# Residue replacements in a minibinder against a bacterial PPOX class F420-dependent oxidoreductase

The surface that the binder covered on this bacterial PPOX class F420-dependent oxidoreductase was assembled from strands, helices and loops. It mixed aromatic and aliphatic side chains with positively charged arginines and lysines.

Target sequence: MSDVIPDKYKDLLTTKAALAHLGTIMRDGRPQVTPIWFSYDGEHILLNSAKGRVKDRNMRARPKVALSIVDPDNAFRYVQIMGTITEITEDGADAHVDTLAQKYLGKPRYPWRQPGEVRVIYKITPDRAQASG

Starting sequence of the 87-residue minibinder: SLWSVADDPDLTEAEKAELQEYIEISEGSPESLLILVASLEERAKQAGGERAELYRKFAAAVRRLLSREYSSKEVDADVRQLQKFFQ

In silico complex, binder last:
Amino acid sequence: MSDVIPDKYKDLLTTKAALAHLGTIMRDGRPQVTPIWFSYDGEHILLNSAKGRVKDRNMRARPKVALSIVDPDNAFRYVQIMGTITEITEDGADAHVDTLAQKYLGKPRYPWRQPGEVRVIYKITPDRAQASG
Amino acid sequence: SLWSVADDPDLTEAEKAELQEYIEISEGSPESLLILVASLEERAKQAGGERAELYRKFAAAVRRLLSREYSSKEVDADVRQLQKFFQ
């Protein structure tokens, strides 16, 4: 297999608006798990968050991450991805979060911008994936 | 600065403590709180008895927090859209 994410489950990354449950590593080694929106460009999983949040600091310091992505139409169908943050950028992050608002809310723009907030893209290279359902 | 249920009119002190933990895990972003509401309301449909009522109380409390910043109609619409992820 030339791709770690099975083709049968790629709809969970693309056409279905599935939530990801993101695992990051705290400074003390404890896991943090949060729901997050994401997109997939065919190579990388793209996360978007704000600079200074706990997950931002975790991913910058400790780039090994995990994702659990569950089919919104079938709770027993999911993909698990172990990945590495291989790029962190502000370039295009404002436009990217607007695309996530379209994917998850059906709105043209992200509606919850805070004054002074800096949006950030995190690119995850999938290292391993496992799927069921 | 952070979302707090300390002043919620309907929760006991123990319930406030439990719900506040969920809110802090979300890191206080509006999208995370909306996702929390959607999850709690769907879990209430799947639970029975007192656990279902607790989830409804928690969801109502988070909706009250969100309504301080966003109209109740906007919150309700966004929650309904997000509930599709928990069917």

At the outset, the binder met the target through its second and fourth helices and two loops. All structures and changes in binding described here were predicted, and none was measured. Each mutant carried replacements in the binder and was compared with the reference, the best design up to that point.

## Ile25 to Leu, Glu27 to Trp, Asp78 to Ser and Phe85 to Met

These four replacements reduced predicted binding, and the mutant could not be placed reliably on the target. Glu27 and Asp78 had formed salt bridges with target Lys55 and Lys107, respectively, while Phe85 had covered a nonpolar patch around target Leu19. Any of these losses could have contributed. The starting design remained the reference.

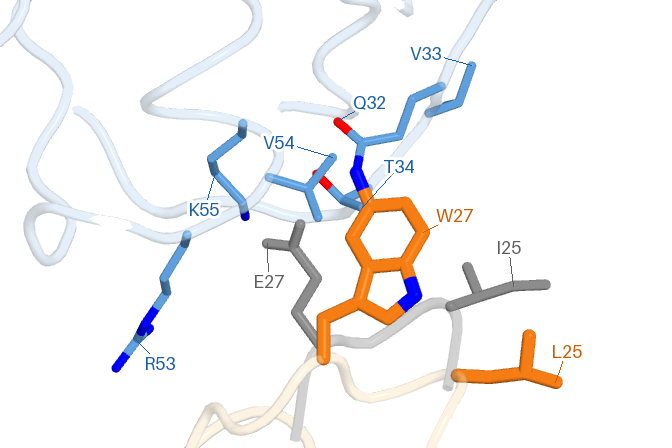
Glu27 to Trp and Ile25 to Leu near target Gln32 and Lys55, with old side chains gray, new ones orange and target residues blue. In every panel, a dashed line is a polar contact in that particular model; the text counts only contacts that most of the models share.

## Glu27 to Asp, Ser32 to Glu, Ile35 to Met and Ser71 to Gly

Predicted affinity was higher, and this mutant became the reference. In the second helix, Glu32 reached target Thr34 and paired with target Lys55, where serine had made no lasting contact. Asp27 kept the bonds to target Val54 and Lys55, exchanging a hydrogen bond to Gln32 for contact with Arg53. Met35, like isoleucine, lay against target Leu19 and Pro35, and Gly71 had no stable partner. The added salt bridge was a plausible contributor, although it was not tested alone.

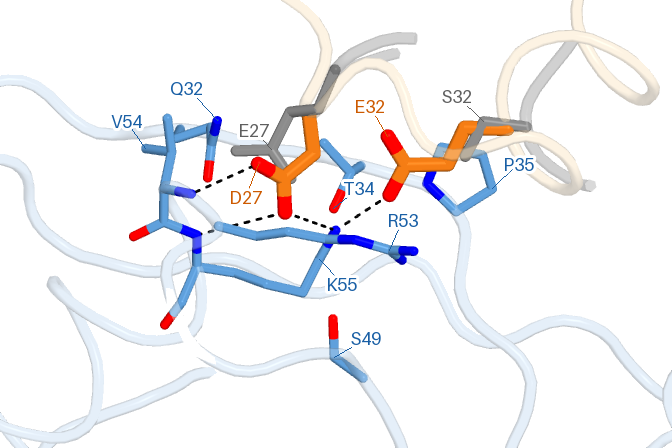
Glu27 to Asp and Ser32 to Glu, with target Thr34, Arg53, Val54 and Lys55.

## Asp27 to Asn and Asp78 to Tyr

Replacing both aspartates greatly reduced predicted binding and left no dependable model of the complex. Neither new side chain was charged, so neither could sustain the salt bridges to target Lys55 and Lys107. Tyrosine may also have crowded target Trp112, to which Asp78 had been hydrogen bonded.

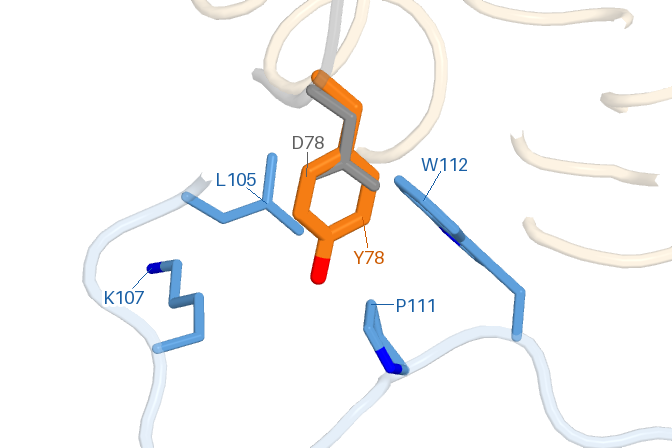
Asp78 to Tyr beside target Leu105, Lys107 and Trp112.

## Met35 to Gly and Tyr70 to Phe

This pair lowered predicted affinity, and the binder's position became uncertain. Glycine removed the side chain covering target Leu19 and Pro35 and, being flexible, may have loosened the second helix. Phenylalanine retained the ring that had touched target Trp112, making it the milder change chemically, but the effects were not separated.

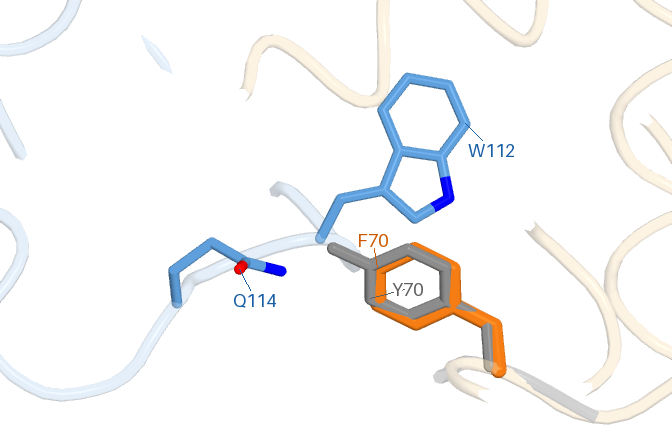
Tyr70 to Phe near target Trp112 and Gln114.

## Asp27 to Tyr, Ser29 to Asp, Met35 to Leu and Phe85 to Arg

Predicted binding was reduced, and the binder shifted on the target. Asp29 gained salt bridges to target Arg53, Lys55 and Arg119, but approached the like charge of Glu117. Tyr27 lost the bonds to target Val54 and Lys55, Arg85 left target Ala17 and Leu19, and Leu35 preserved methionine's contacts. The new charge pairs apparently did not offset the losses.

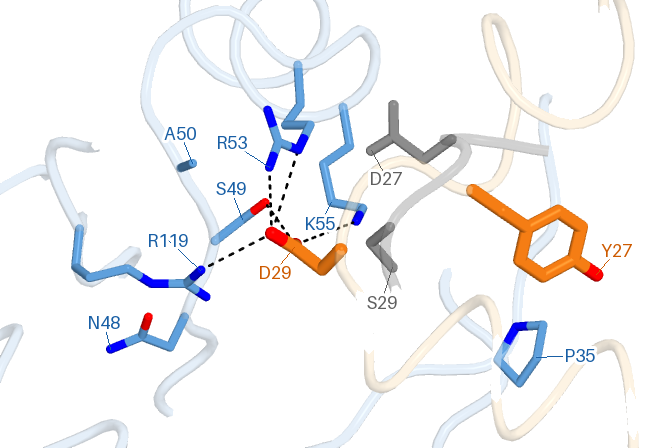
Ser29 to Asp and Asp27 to Tyr among target Pro35, Arg53, Lys55 and Arg119.

## Asp27 to Ile

Isoleucine alone at this loop position gave lower predicted affinity. Aspartate had accepted hydrogen bonds from the backbone of target Val54 and Lys55 and paired with the lysine's charge. Isoleucine could do neither and found no lasting contact in this mutant. Farther away, binder Asp78 lost its hydrogen bond to target Trp112.

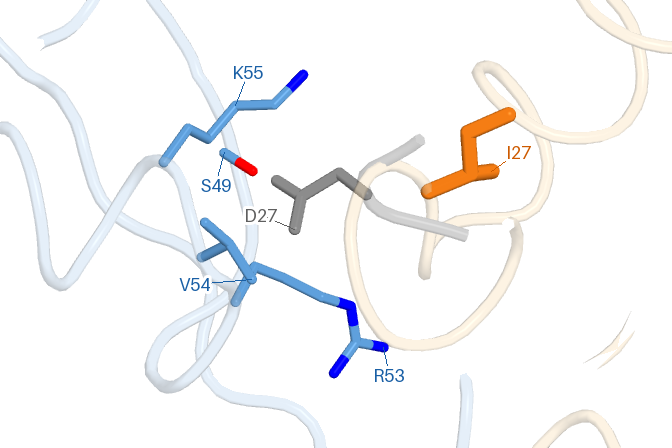
Asp27 to Ile beside target Arg53, Val54 and Lys55.

## Asp78 to Glu and Gln81 to Arg

With these fourth-helix replacements, predicted affinity was far lower and no reliable complex emerged. Glutamate conserved the charge, but its extra length may have disturbed the fit to target Lys107 and Trp112. Alternatively, arginine, replacing a glutamine that rested on target Leu105, may have brought unwelcome positive charge near that lysine.

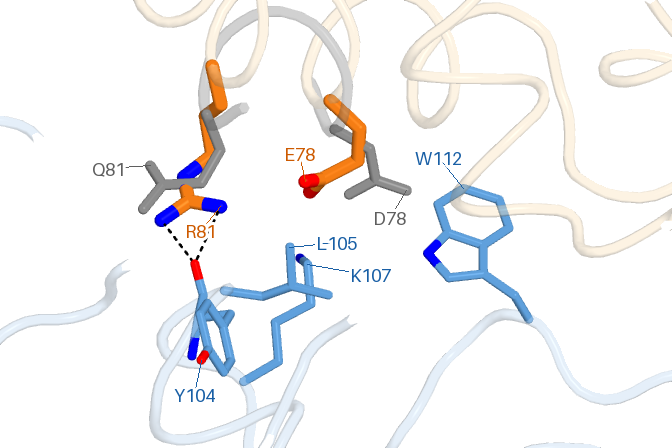
Asp78 to Glu and Gln81 to Arg, with target Leu105, Lys107 and Trp112.

## Glu31 to Arg and Met35 to Gln

Predicted binding was sharply reduced, with no trustworthy placement of the binder. Glu31 had sat among target Trp37, Tyr110 and Trp112, hydrogen bonding to the tyrosine and pairing with target Arg53 and Arg119. Reversing its charge probably turned attraction into repulsion, while Gln35 brought a polar amide to a nonpolar patch.

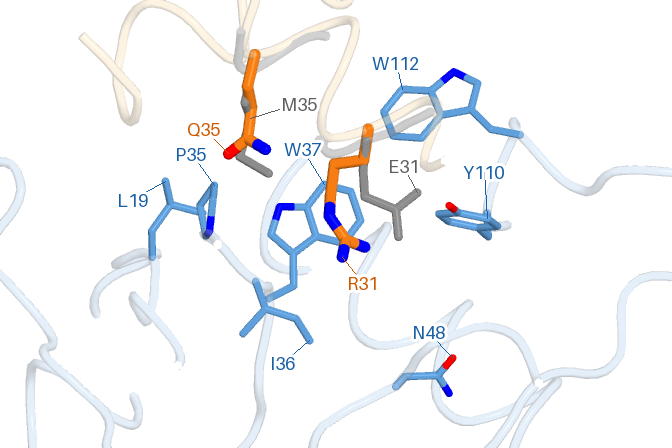
Glu31 to Arg and Met35 to Gln near target Leu19, Trp37 and Tyr110.

## Ala14 to Glu, Leu54 to Arg, Glu69 to Arg and Asp78 to Leu

Together these replacements reduced predicted binding. Leu78 touched target Leu105 and Trp112 but forfeited the salt bridge to Lys107 and the hydrogen bond to Trp112. Binder Leu82 and Phe85 also lost some packing. New hydrogen bonds, from Arg69 to target Gln114 and from Gln81 to the backbone of target Leu105, seemed insufficient compensation. Positions 14 and 54 stayed out of the interface.

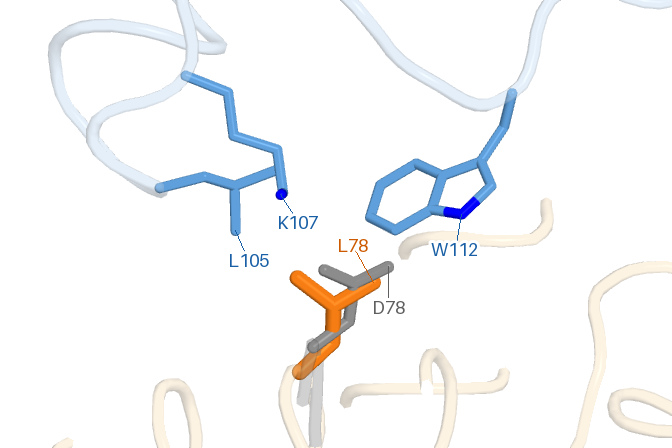
Asp78 to Leu, with target Leu105, Lys107 and Trp112.

## Leu34 to Lys

Lysine at position 34 made predicted affinity much lower, and the complex could not be modelled with confidence. Leucine had projected from the second helix onto target Trp112. A long, charged side chain was probably hard to accommodate there, since burying a charge strips it of water.

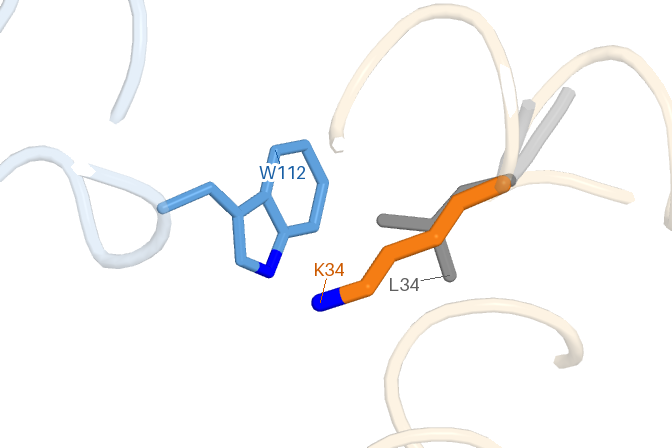
Leu34 to Lys beside target Trp112.

## Glu32 to Ser and Gly48 to Ser

The two serines reduced predicted binding. Restoring Ser32 removed the contact with target Thr34 and the salt bridge to Lys55, whereas binder position 48 had no stable partner in either form. This supported a role for Glu32, although an indirect effect of Ser48 could not be excluded.

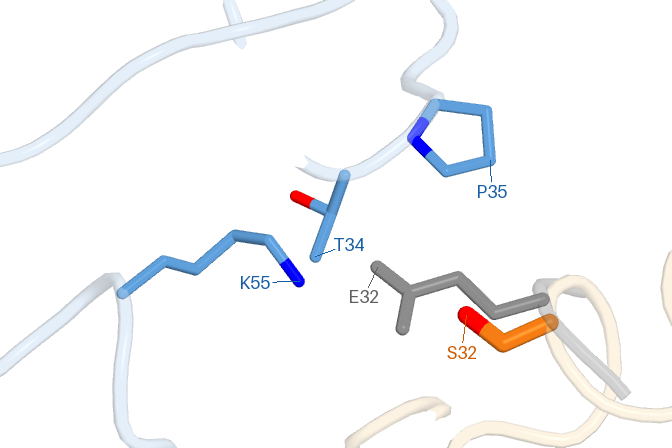
Glu32 to Ser near target Thr34, Pro35 and Lys55.

## Leu34 to Ala

Alanine at position 34 greatly improved predicted binding and was carried forward in the new reference. It still touched target Trp112, while binder Asp78 lost its hydrogen bond to that residue, so the contacts alone did not explain the gain. Possibly the methyl group left more room for the tryptophan ring while keeping its surroundings nonpolar.

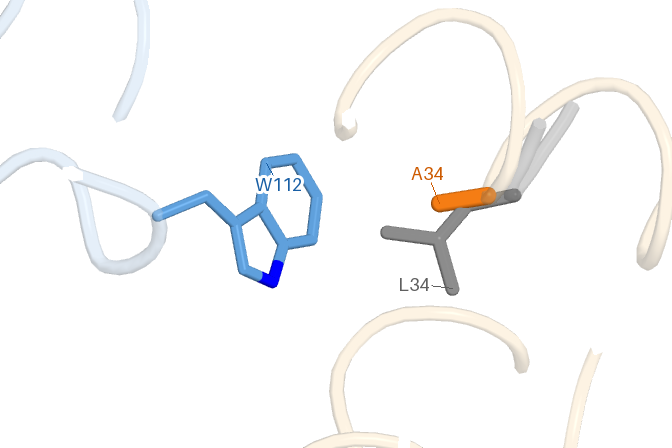
Leu34 to Ala beside target Trp112.

## Asp27 to Glu, Glu31 to Asn, Glu32 to Lys and Tyr70 to Phe

This mutant had far lower predicted affinity and no well-defined position on the target. Asn31 lacked the charge that had engaged target Arg53 and Arg119, and Lys32 put a positive charge where glutamate had paired with target Lys55. These seemed likelier causes than the conservative replacements at 27 and 70, though none was isolated.

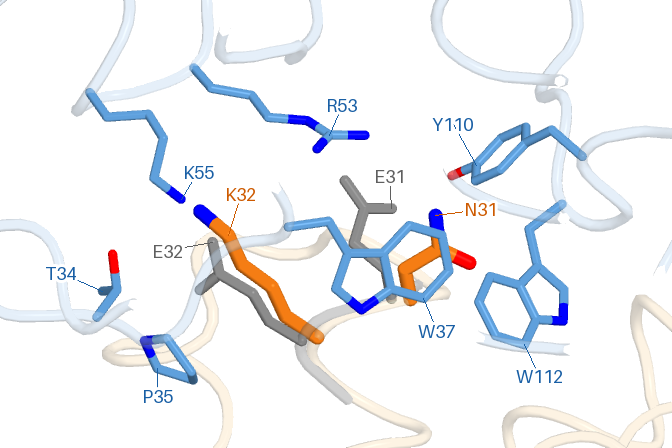
Glu31 to Asn and Glu32 to Lys, overlaid on the reference pose, near target Arg53, Lys55 and Tyr110.

## Ile25 to Tyr and Asp27 to Lys

Predicted binding was reduced by this pair. Tyr25, in the first helix, lay along target Gln32, Val33 and Thr34 and hydrogen bonded to the backbone, where isoleucine had only grazed the surface. Lys27, however, lost the hydrogen bond to target Val54 and brought positive charge to an already basic region, which may have outweighed the added contact.

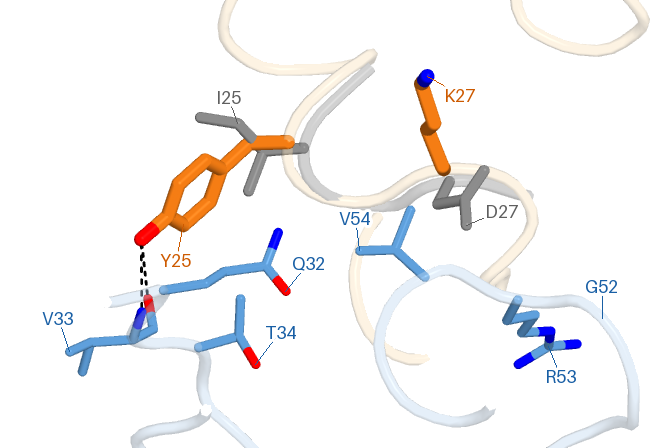
Asp27 to Lys and Ile25 to Tyr, with target Gln32, Val33, Arg53 and Val54.

## Asp27 to Ile and Tyr70 to Met

Predicted binding was improved, and both replacements entered the reference. Met70 touched target Pro111 as well as Trp112. Contacts around target Arg53 were reorganized: it gave up binder Ser29 and Glu31, bonded to the backbone of binder Ile23 and Ile27, and met binder Trp3. Because Ile27 alone had lowered predicted affinity earlier, its acceptance here may have depended on Met70, on the intervening Ala34, or on both.

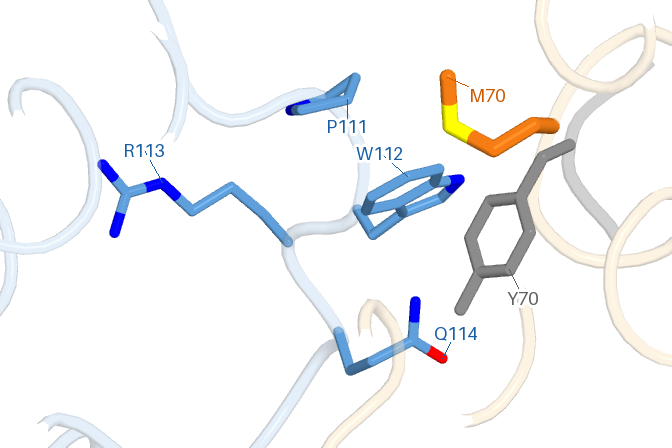
Tyr70 to Met near target Pro111 and Trp112.

## Ile27 to Trp, Ala34 to Gln, Met35 to Asn and Glu69 to His

These replacements strongly reduced predicted binding, and no convincing complex was obtained. Gln34 and Asn35 put polar amides where nonpolar side chains had met target Trp112, Leu19, Pro35 and Trp37. Bulky Trp27 may also have disturbed the loop beside target Arg53, whereas Glu69 had been only marginally involved.

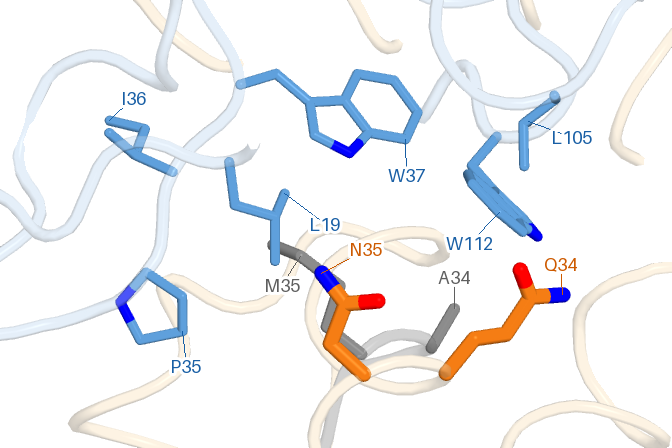
Met35 to Asn and Ala34 to Gln, overlaid on the reference pose, near target Leu19, Pro35 and Trp112.

## Ile25 to Leu and Glu31 to Tyr

Predicted affinity was much lower, and the binding arrangement was left unresolved. Ile25 had bonded to target Gln32 through its backbone, which leucine could in principle also do. Tyr31 was the likelier cause, since it added bulk among the target's aromatic rings and could not form the salt bridge to target Arg119.

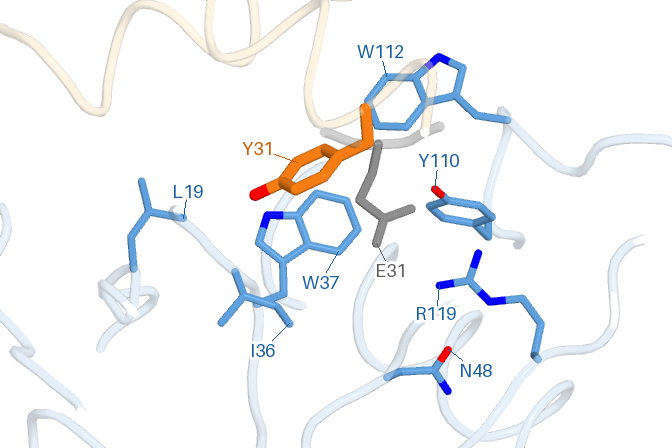
Glu31 to Tyr among target Trp37, Tyr110, Trp112 and Arg119.

## Ser1 to Gln and Glu24 to Gln

The two glutamines greatly reduced predicted binding. Position 1 had no lasting contact before or after, but neutralizing Glu24 removed a salt bridge to target Arg53. That arginine also lost its contacts with binder Trp3, Ile23 and Ile27, suggesting that the glutamate had held it in place for them.

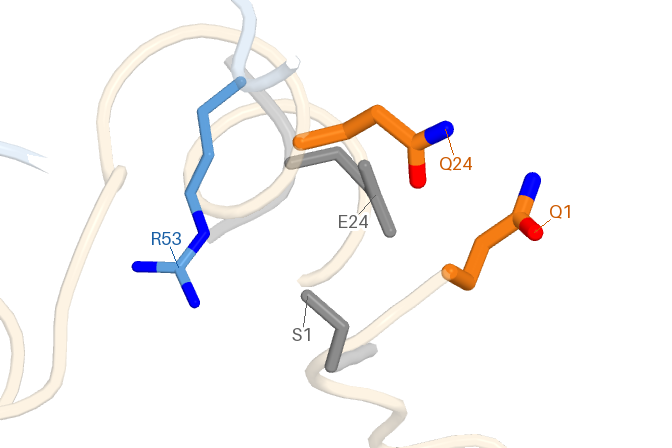
Glu24 to Gln and Ser1 to Gln, with target Arg53.

## Glu74 to Phe and Gln81 to Arg

Far lower predicted affinity followed these fourth-helix replacements. Phe74 gave up a salt bridge to target Lys107 and merely brushed Trp112, while Arg81 still rested on target Leu105. Both made the binder more positive near that lysine, a plausible penalty. Binder Trp3, Ile23 and Ile27 also disengaged from target Arg53, for reasons the local contacts did not reveal.

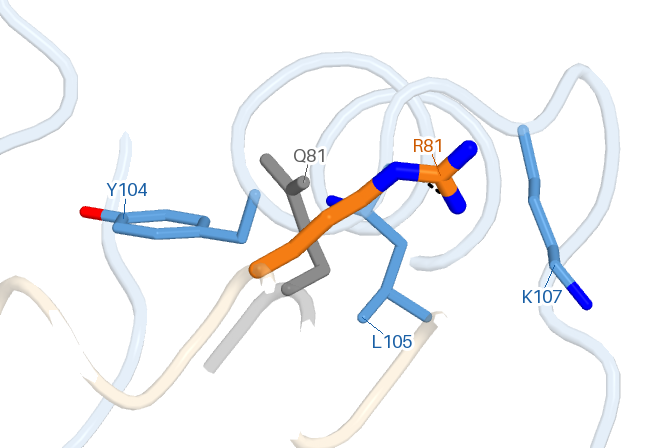
Gln81 to Arg near target Tyr104, Leu105 and Lys107.

## The resulting design and the preferences of the target

The best design combined Glu27 to Ile, Ser32 to Glu, Leu34 to Ala, Ile35 to Met, Tyr70 to Met and Ser71 to Gly. Its predicted affinity was far higher than that of the starting design, and its interface was modelled with confidence.

Final sequence: SLWSVADDPDLTEAEKAELQEYIEISIGSPEELAMLVASLEERAKQAGGERAELYRKFAAAVRRLLSREMGSKEVDADVRQLQKFFQ

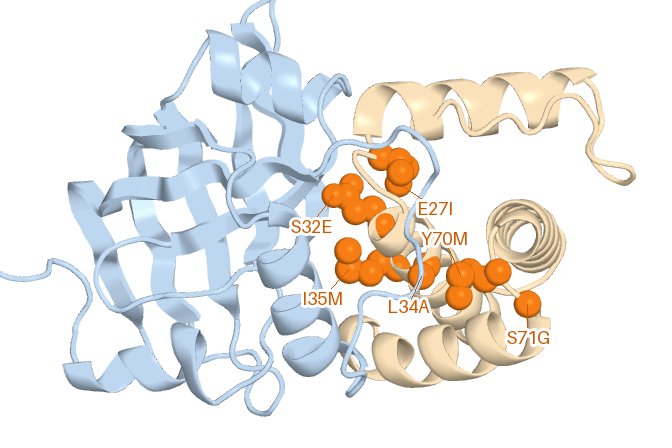
The whole final complex, with the target pale blue, the binder pale orange and side chains that differ from the start as orange spheres.

The predictions favored acidic binder residues facing the target's basic ones: Glu24 for Arg53, Glu31 for Arg119, Glu32 for Lys55, and Glu74 and Asp78 for Lys107. Every mutant that replaced Glu31 or Asp78 had reduced predicted binding, although each carried other replacements too. Position 27 depended on context, using an acidic side chain in earlier designs and its backbone in the final one.

Around target Trp112, the predictions favored a small nonpolar residue at binder position 34, the one improvement traced to a single replacement, alongside Pro30, Leu66 and Met70. Hydrophobic Met35, Phe85 and Phe86 covered target Leu19, while Gln81 and Leu82 covered target Leu105. On this evidence, a binder should avoid long polar or charged side chains at 34, glycine or polar amides at 35, and the loss or reversal of negative charge at 24, 31, 32, 74 and 78.